The target is a bacterial zinc finger CHC2-type domain-containing protein, possibly just one domain of it.

Target sequence: MIEAPWTDAQVENLNRWQQSGHVHPFTCPNHHDASRVLIAKPDGWHCPGCEYTQTWAHAGMVLGPPPDPFQGLRR

Starting antibody Fv, numbered sequentially along each of VH and VL: VH: QVQLQESGGGLVNLGGSMTLSCVASGFTLSDSTLSWVRQTPEKTLELVAAILQGNDRTYYPDTLKGRVTISRDNAKKTLYLQMSSLNFEDTALYYCARDDFDPPYSLYWGQGTTVTVSS VL: DIELTQSPPSLPVSLGDQVSISCRSSQSVEDFFGNEMLHWYLQKPGQSPKLVIYKVSNRDSGVPDRFSGSGSGTDFTLKISRVAAEDLGLYFCSQNVEPIITFGSGTKLEIK

Folding the sequences together gives this model.
Amino acid sequence: MIEAPWTDAQVENLNRWQQSGHVHPFTCPNHHDASRVLIAKPDGWHCPGCEYTQTWAHAGMVLGPPPDPFQGLRR
Amino acid sequence: QVQLQESGGGLVNLGGSMTLSCVASGFTLSDSTLSWVRQTPEKTLELVAAILQGNDRTYYPDTLKGRVTISRDNAKKTLYLQMSSLNFEDTALYYCARDDFDPPYSLYWGQGTTVTVSS
Amino acid sequence: DIELTQSPPSLPVSLGDQVSISCRSSQSVEDFFGNEMLHWYLQKPGQSPKLVIYKVSNRDSGVPDRFSGSGSGTDFTLKISRVAAEDLGLYFCSQNVEPIITFGSGTKLEIK
């Protein structure tokens, strides 16, 4: 696992993971109707719907999502 | 709590078109991959269309590509399936489904709406 | 796409029997975090499918302990000890390790 603070490149890769659509995103543990998909910032993960934060990420996520397996099948 | 309710099914002529709706509540639609899954009269389950979480990227099986469209309206909390050029193989019970990324990590199913294609 | 081969297609039983249903995947159903995303659903007549077992071996809330799931890699099994009347219906395995979900062909559990 990789502790915050994260570099700008790592933050970009983490957010690419969360918005890729072909991998399961890292989510907030709190139950609410607002979005629970965490957003990466230099100081850690932040929930857009509550005050939850987390200061670590899985090491593989900082490299961005794996290739899109559906690239030829969209539309 | 999560709720999904399909509507818009019924009898439709061969070669016709129709739109199915799925009204959802209890979650932010863009947080989840949402799908239309149909159950044939032989009881097999088939993916019809998916719209991916976090973006508007869509997937269609090759056999349906070009005549089905999945879309969502986040303000109305509604998932849509547009189908055209309907044939007898499209007769099925159509479910909307939510692919949940939280425990239990499984699909949450709606109630289904029946489409019957007749000549 | 990940194909799921489910067998048998039909299981005629007497109440109290022990039964097993097999599901084989064409490739791994393991996600990035090591979770095997293989699930079992029961569809009773006139109802939508309901979750029974998630991630191979975990019973959903309210599912009796006569249901158990096992397996790893590409071979998975649902077992039902002492089949009860409420267990009858159509069983499916399913995977959602990729956003494109797929299903086994179904197994009908019915009184012989």

All structures and effects on binding described here are computed predictions, and none has been checked by experiment.

The first trial swaps F to Y at position 32 of VL, in CDR-L1, where the phenylalanine rests against the target's W17 and G60. The swap is expected to make little difference, so the starting design remains the template, the best design so far. The tyrosine keeps W17 and trades G60 for V23 and P66, which suggests that either ring can cover this largely nonpolar patch.

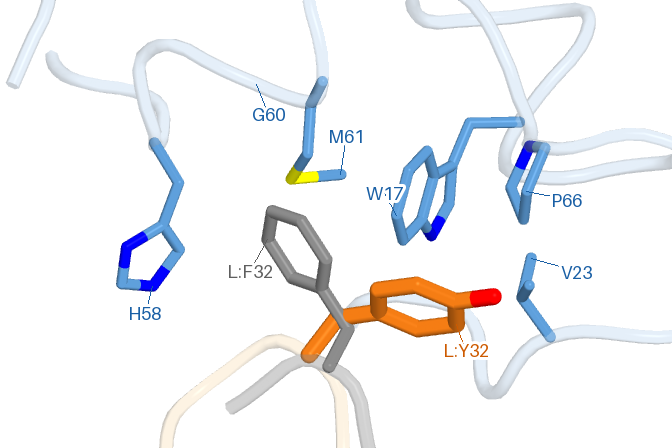
VL F to Y at position 32, with the old side chain in gray, the new one in orange and target residues, including W17, V23, G60 and P66, in blue. Only one of the repeated predictions is pictured each time, with dashes for its possible hydrogen bonds; the description keeps to bonds found in a majority of the models.

Trial 2 swaps T to K at position 28 of VH. This CDR-H1 threonine lies against the target's S35 and hydrogen-bonds to the backbone of D33 and S35. The swap is expected to hurt and is dropped. The model cannot place the variant with confidence, so the cause is uncertain, though a long cationic side chain may fit poorly where a compact one sat.

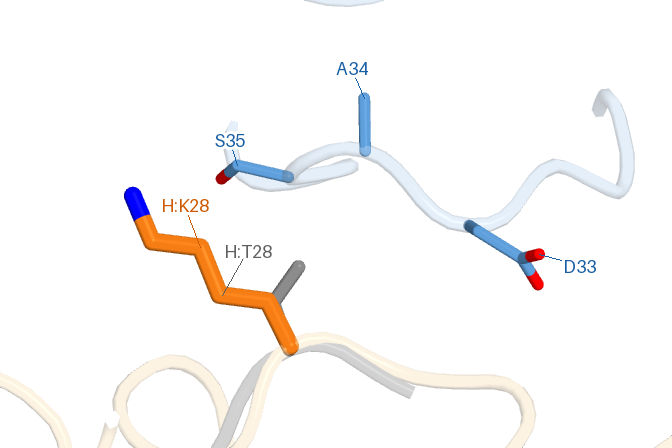
VH T to K at position 28, with target residues D33, A34 and S35.

Trial 3 combines three VL swaps: F to Y at position 32 and, in CDR-L3, E to Y at position 98 and P to S at position 99. In the template, VL F32 contacts the target's W17 and G60, VL E98 only grazes F70, and VL P99 sits against H22 and F70. The combination is expected to help and becomes the template.

VL Y32 keeps the old contacts and adds P66. VL Y98 lies against the target's P69 and F70, with a hydrogen bond from its backbone to R74, and VL S99 bonds to the backbone of G21. Nearby, VL F33 picks up the target's F26 and VL I100 picks up R74. A ring plausibly suits P69 and F70 better than a carboxylate does. Since the swap at 32 is neutral alone, the gain probably comes from CDR-L3, but its two swaps cannot be credited separately.

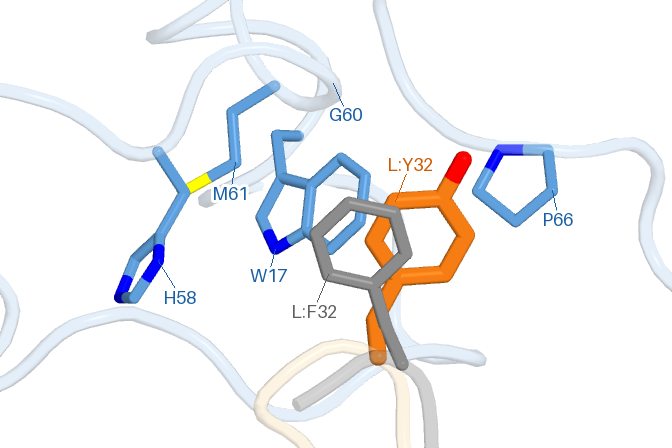
VL F to Y at position 32, as part of trial 3, with target residues W17, G60 and P66.

Trial 4 swaps D to I at position 31 of VH, in CDR-H1. The aspartate hydrogen-bonds to the target's S35 and the backbone of R36, and fits against S35 and V37. This is expected to hurt badly, and the aspartate stays. No reliable complex emerges, but an isoleucine side chain cannot form hydrogen bonds, so the loss of a polar anchor is a likely cause.

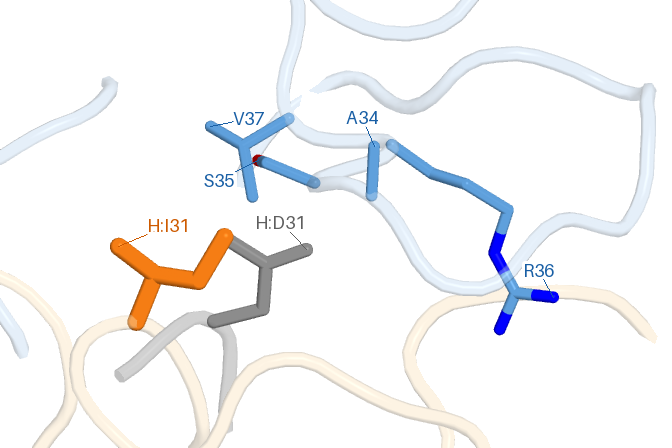
VH D to I at position 31, with target residues S35, R36 and V37.

In trial 5 the swap is T to E at position 58 of VH, a CDR-H2 residue whose backbone bonds to that of the target's R75. Predicted binding is essentially unchanged, and the template stands. The glutamate keeps the backbone bond and adds a salt bridge to R75, while VH Y60 also comes to rest on that arginine. R75 ends the target sequence and may be too mobile or exposed for a charge pair to be worth much.

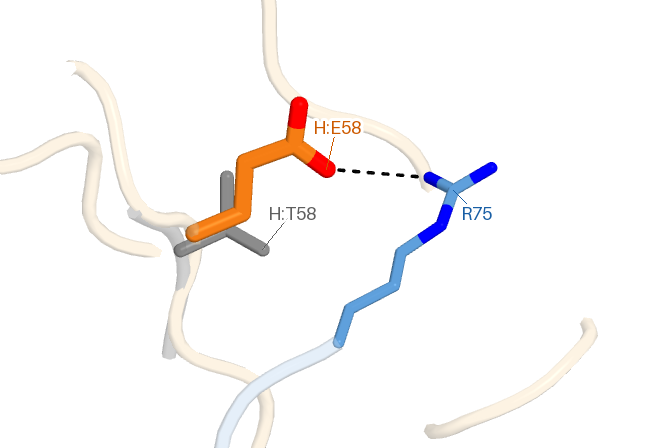
VH T to E at position 58, with target residue R75.

Trial 6 swaps G to I at position 54 of VH, where CDR-H2 just brushes the target's Q19. The swap is expected to hurt, so glycine is retained. The isoleucine reaches Q19 and V37, and other contacts appear: VH Q53 with the backbone of the target's V23, VH Y59 with F70, and VH K65 with the backbone of R75. However, VH T28 loses its hold on S35 and VH L52 leaves R74. The added bulk seems to shift the binder on the target rather than simply fill a gap.

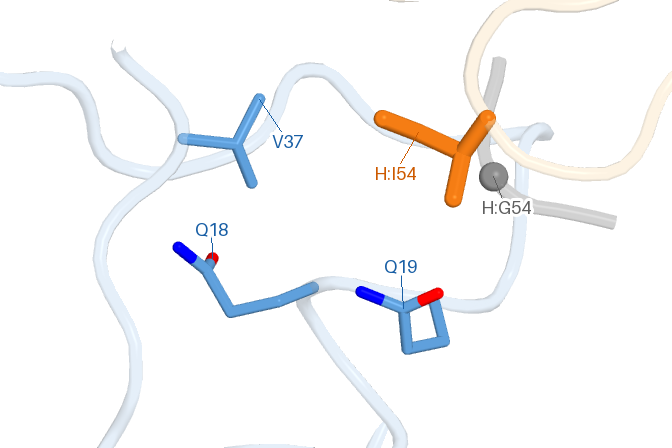
VH G to I at position 54, with target residues Q18, Q19 and V37.

Trial 7 swaps T to I at position 28 of VH, replacing the threonine that touches the target's S35 and bonds to the backbone of D33 and S35. It is expected neither to help nor to hurt, and is not carried forward. The isoleucine still lies against S35 but makes no hydrogen bonds. Set beside the lysine result, this suggests that a compact, uncharged, branched side chain matters more here than the hydroxyl.

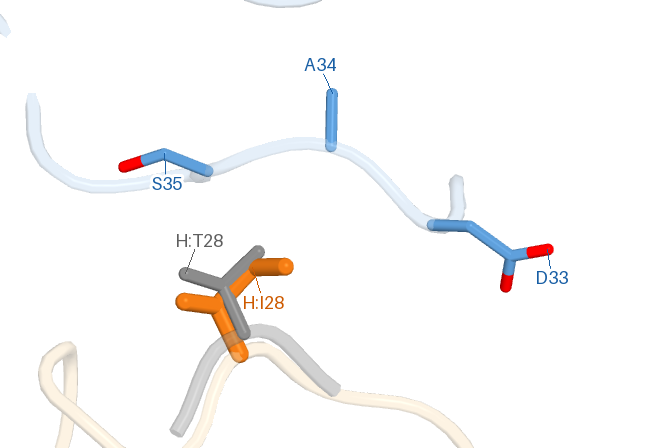
VH T to I at position 28, with target residues D33, A34 and S35.

Trial 8 moves to CDR-H3 with F to L at position 101 of VH, whose ring lies on the target's H24 and P25. The swap is expected to help and joins the template. The leucine contacts T27 instead, and VH Y105 now settles against H24. The smaller side chain may let the loop seat more comfortably, with the tyrosine taking over part of the old ring's role.

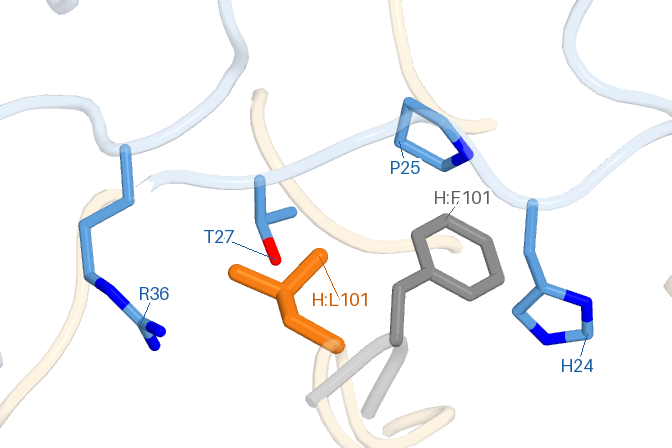
VH F to L at position 101, with target residues H24, P25 and T27.

Trial 9 swaps Y to F at position 32 of VL, where the tyrosine now touches the target's W17, V23 and P66. No real change in binding is expected, and the template keeps its tyrosine. The phenylalanine returns to W17 and G60. As in the first trial, the hydroxyl appears to contribute little.

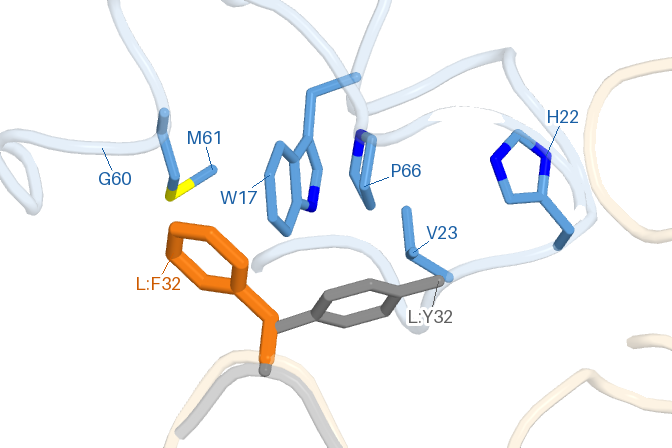
VL Y to F at position 32, with target residues W17, V23, G60 and P66.

Trial 10 swaps Q to S at position 53 of VH. This CDR-H2 glutamine hydrogen-bonds to the backbone of the target's Q18 and leans on P25. The change is expected to hurt and is set aside. Serine makes only glancing contact with Q19, G21 and P25. VH D99 gains a bond to the target's H24 and VH L101 reaches P25, but VH Y105 comes away from H24. Serine is polar, yet probably too short to stand in for glutamine.

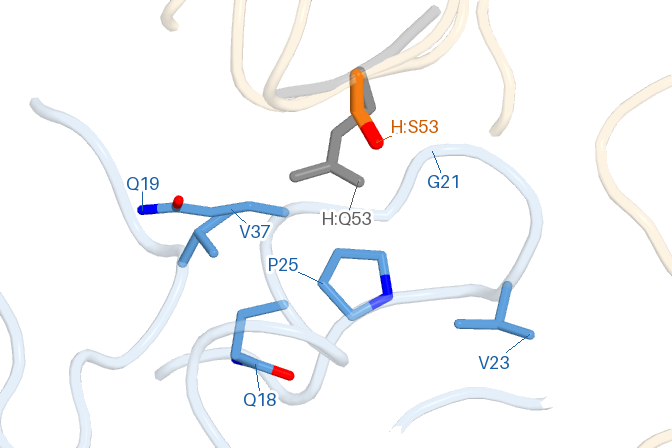
VH Q to S at position 53, with target residues Q18, Q19, G21 and P25.

Trial 11 makes three swaps: L to I at position 101 of VH, Y to D at position 32 of VL, and Y to F at position 98 of VL. Beforehand, VH L101 contacts the target's T27, VL Y32 covers W17, V23 and P66, and VL Y98 lies on P69 and F70 with its backbone bonded to R74. Together they are expected to hurt, and none is kept.

VH I101 and VL F98 preserve the packing at their positions, but the backbone bond to R74 disappears, as does the contact of VL I100 with R74. VL D32 hardly reaches its three neighbors. A small charged residue on a nonpolar patch is a reasonable suspect, although the trial does not isolate it.

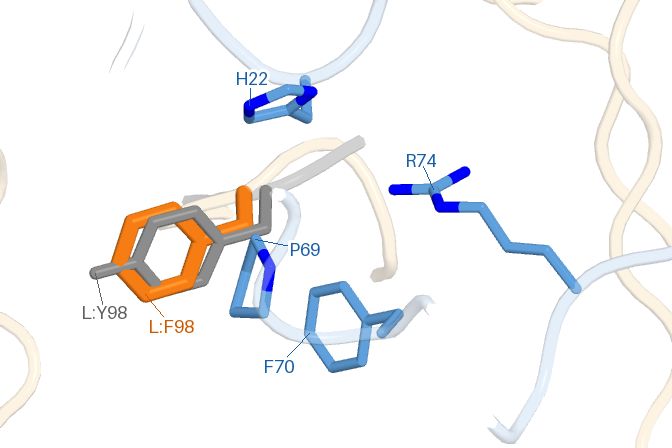
VL Y to F at position 98, as part of trial 11, with target residues P69, F70 and R74.

Trial 12 swaps R to K at position 57 of VH, in CDR-H2. In the current template this arginine only skims the target's Q71. The expected effect is negligible, so arginine stays. The lysine is just as loosely engaged, near R74 and R75, which may be why exchanging one positive charge for another matters so little.

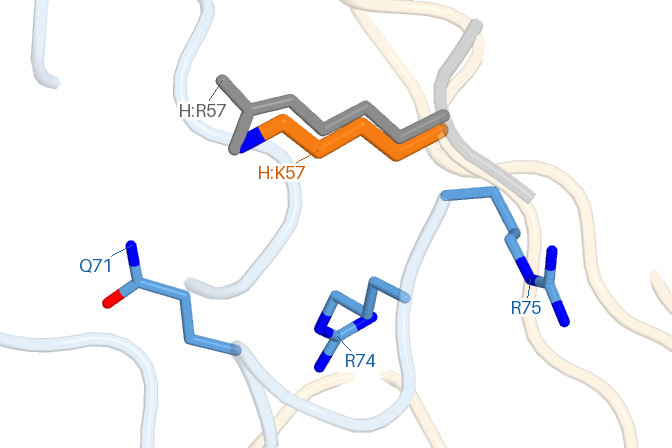
VH R to K at position 57, with target residues Q71, R74 and R75.

Trial 13 combines L to I at position 52 of VH, D to T at position 102 of VH, and F to H at position 33 of VL. VH L52 contacts the target's G21 and R74, VH D102 forms a salt bridge with R36, and VL F33 rests on W17 and H58. The set is expected to hurt severely and is discarded. The modeled complex is too uncertain to read. Removing the charge opposite R36, making the ring beside W17 more polar and altering the branching at 52 could each contribute.

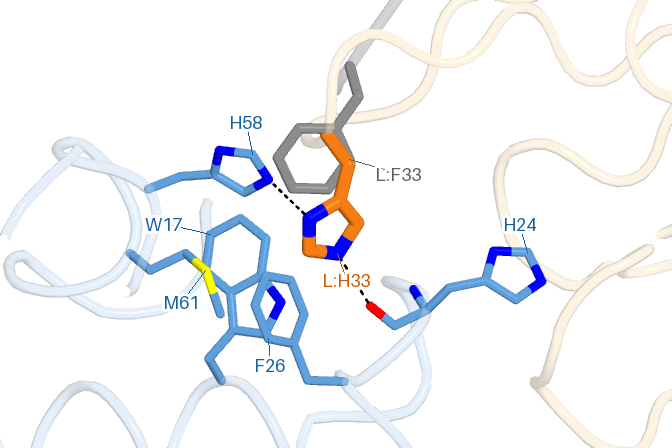
VL F to H at position 33, as part of trial 13, with target residues including W17 and H58.

Trial 14 swaps Y to N at position 32 of VL, replacing the ring that lies on the target's W17, V23 and P66. This is expected to hurt, and the template is unchanged. Asparagine keeps W17 and P66 but not V23. Elsewhere, VH D99 gains a bond to the target's H24 and VH T58 loses its backbone bond to R75. With phenylalanine and tyrosine interchangeable, the likely requirement is a broad aromatic surface that a small polar side chain cannot supply.

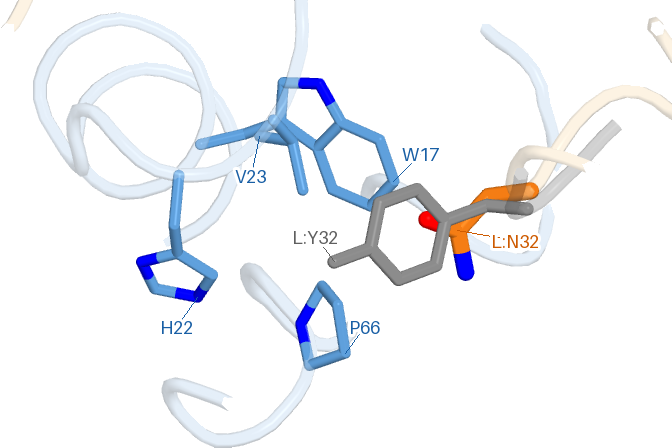
VL Y to N at position 32, with target residues W17, V23 and P66.

In trial 15 the swap is Q to A at position 53 of VH, where the glutamine bonds to the backbone of the target's Q18 and touches P25. It is expected to hurt, so glutamine remains. Alanine is left with faint contacts to Q19 and G21. Like serine, it apparently lacks the reach to engage Q18 and P25.

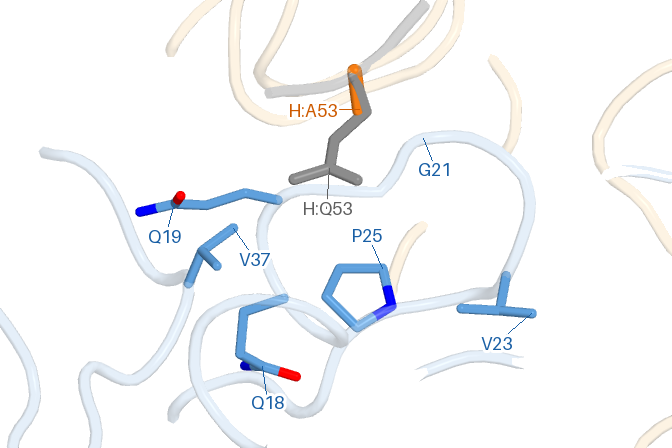
VH Q to A at position 53, with target residues Q18, Q19, G21 and P25.

Trial 16 swaps I to F at position 100 of VL, a CDR-L3 residue in contact with the target's F70 and R74. The swap is expected to help and is taken into the template. The phenylalanine keeps F70 and exchanges R74 for L73. A larger ring between two hydrophobic side chains probably buries this part of the target more effectively.

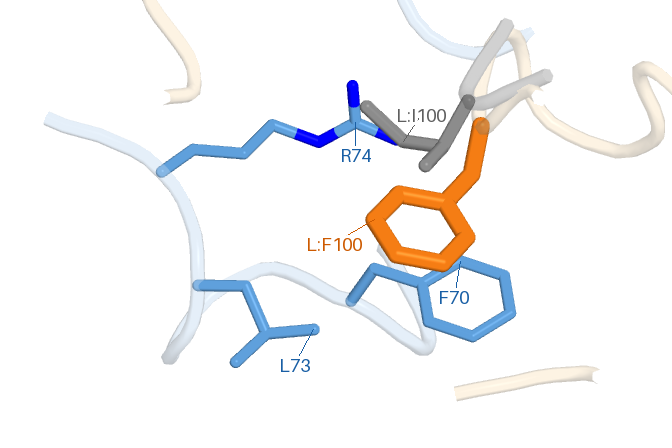
VL I to F at position 100, with target residues F70, L73 and R74.

Trial 17 brings together Q to W at position 53 of VH, Y to H at position 98 of VL, and F to I at position 100 of VL. VH Q53 holds the target's Q18 backbone and P25. VL Y98 now spans H22, V23, P69 and F70 and bonds through its backbone to R74, while VL F100 covers F70 and L73. The combination is expected to hurt greatly and is left behind. It yields no trustworthy structure. The swap at 100 undoes the previous gain, and tryptophan may crowd its site while histidine offers less nonpolar surface, but their shares of the loss are unknown.

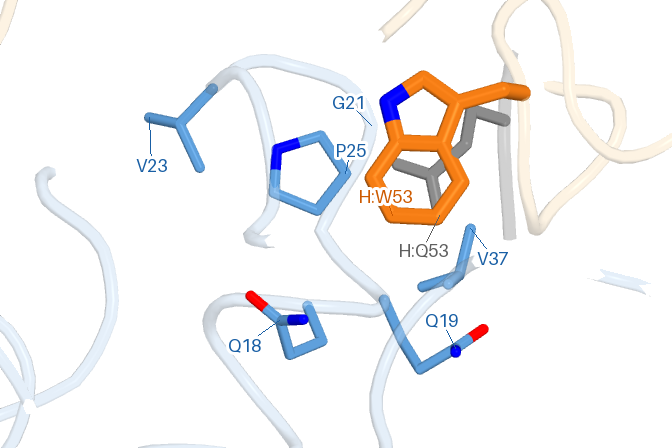
VH Q to W at position 53, as part of trial 17, with target residues including Q18 and P25.

Trial 18 swaps D to E at position 100 of VH, in CDR-H3, where the aspartate's backbone hydrogen-bonds to the target's H24. The swap is expected to help and is adopted. Glutamate makes the same backbone bond and nothing new, so the contacts do not explain the gain.

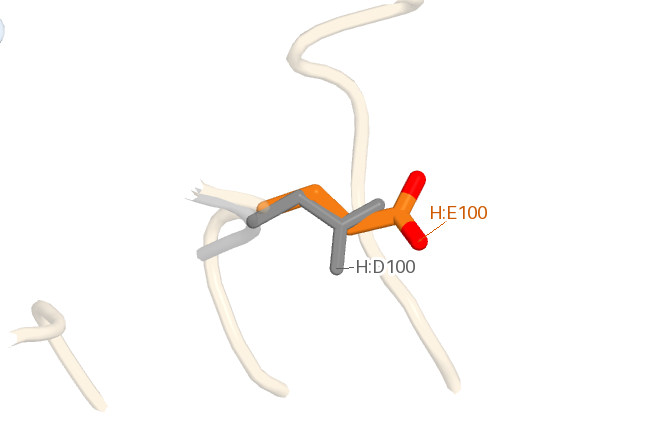
VH D to E at position 100, with no target residue close enough to be drawn.

This last template is the best design overall, with a confidently modeled interface and predicted binding far better than at the start. It carries E100 and L101 in VH, and Y32, Y98, S99 and F100 in VL.

Final sequence: VH: QVQLQESGGGLVNLGGSMTLSCVASGFTLSDSTLSWVRQTPEKTLELVAAILQGNDRTYYPDTLKGRVTISRDNAKKTLYLQMSSLNFEDTALYYCARDELDPPYSLYWGQGTTVTVSS VL: DIELTQSPPSLPVSLGDQVSISCRSSQSVEDYFGNEMLHWYLQKPGQSPKLVIYKVSNRDSGVPDRFSGSGSGTDFTLKISRVAAEDLGLYFCSQNVYSFITFGSGTKLEIK

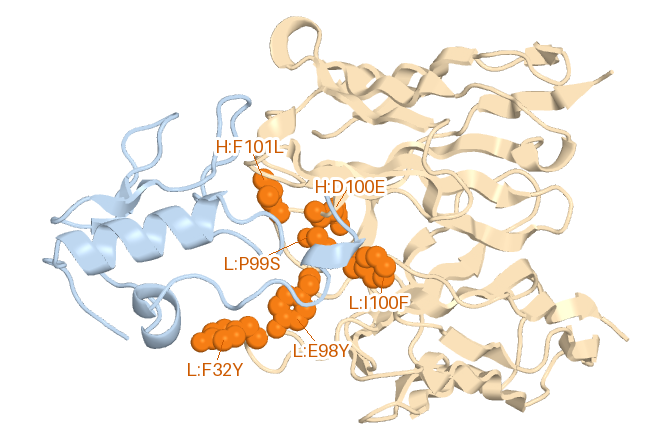
The whole final complex, with the target in pale blue, the binder in pale orange and the side chains that differ from the start as orange spheres.

The predictions favor aromatic side chains on the VL side. Either F or Y suits VL 32 against the target's W17, with VL F33 alongside. Around the target's P69, F70 and L73, they favor VL F100 and the pair VL Y98 and S99, which is introduced together.

On the VH side, they favor polar groups that reach the target's backbone: VH D31 at S35 and R36, and VH Q53 at Q18. VH D102 pairs with the target's R36 and is prudent to keep, though it is never changed alone. CDR-H3 does better with leucine than phenylalanine at 101, beside the target's T27, and with glutamate at 100 for reasons that remain unclear. VH 28 accepts threonine or isoleucine. VH 57 tolerates lysine, although in the final model its arginine pairs with the target's D68 and bonds to S20 and H22.

The predictions argue against lysine at VH 28, isoleucine at VH 31 or in place of the glycine at VH 54, short side chains at VH 53, and small polar ones at VL 32. An added contact is not enough in itself, as a salt bridge from VH 58 to the target's R75 brings no expected gain.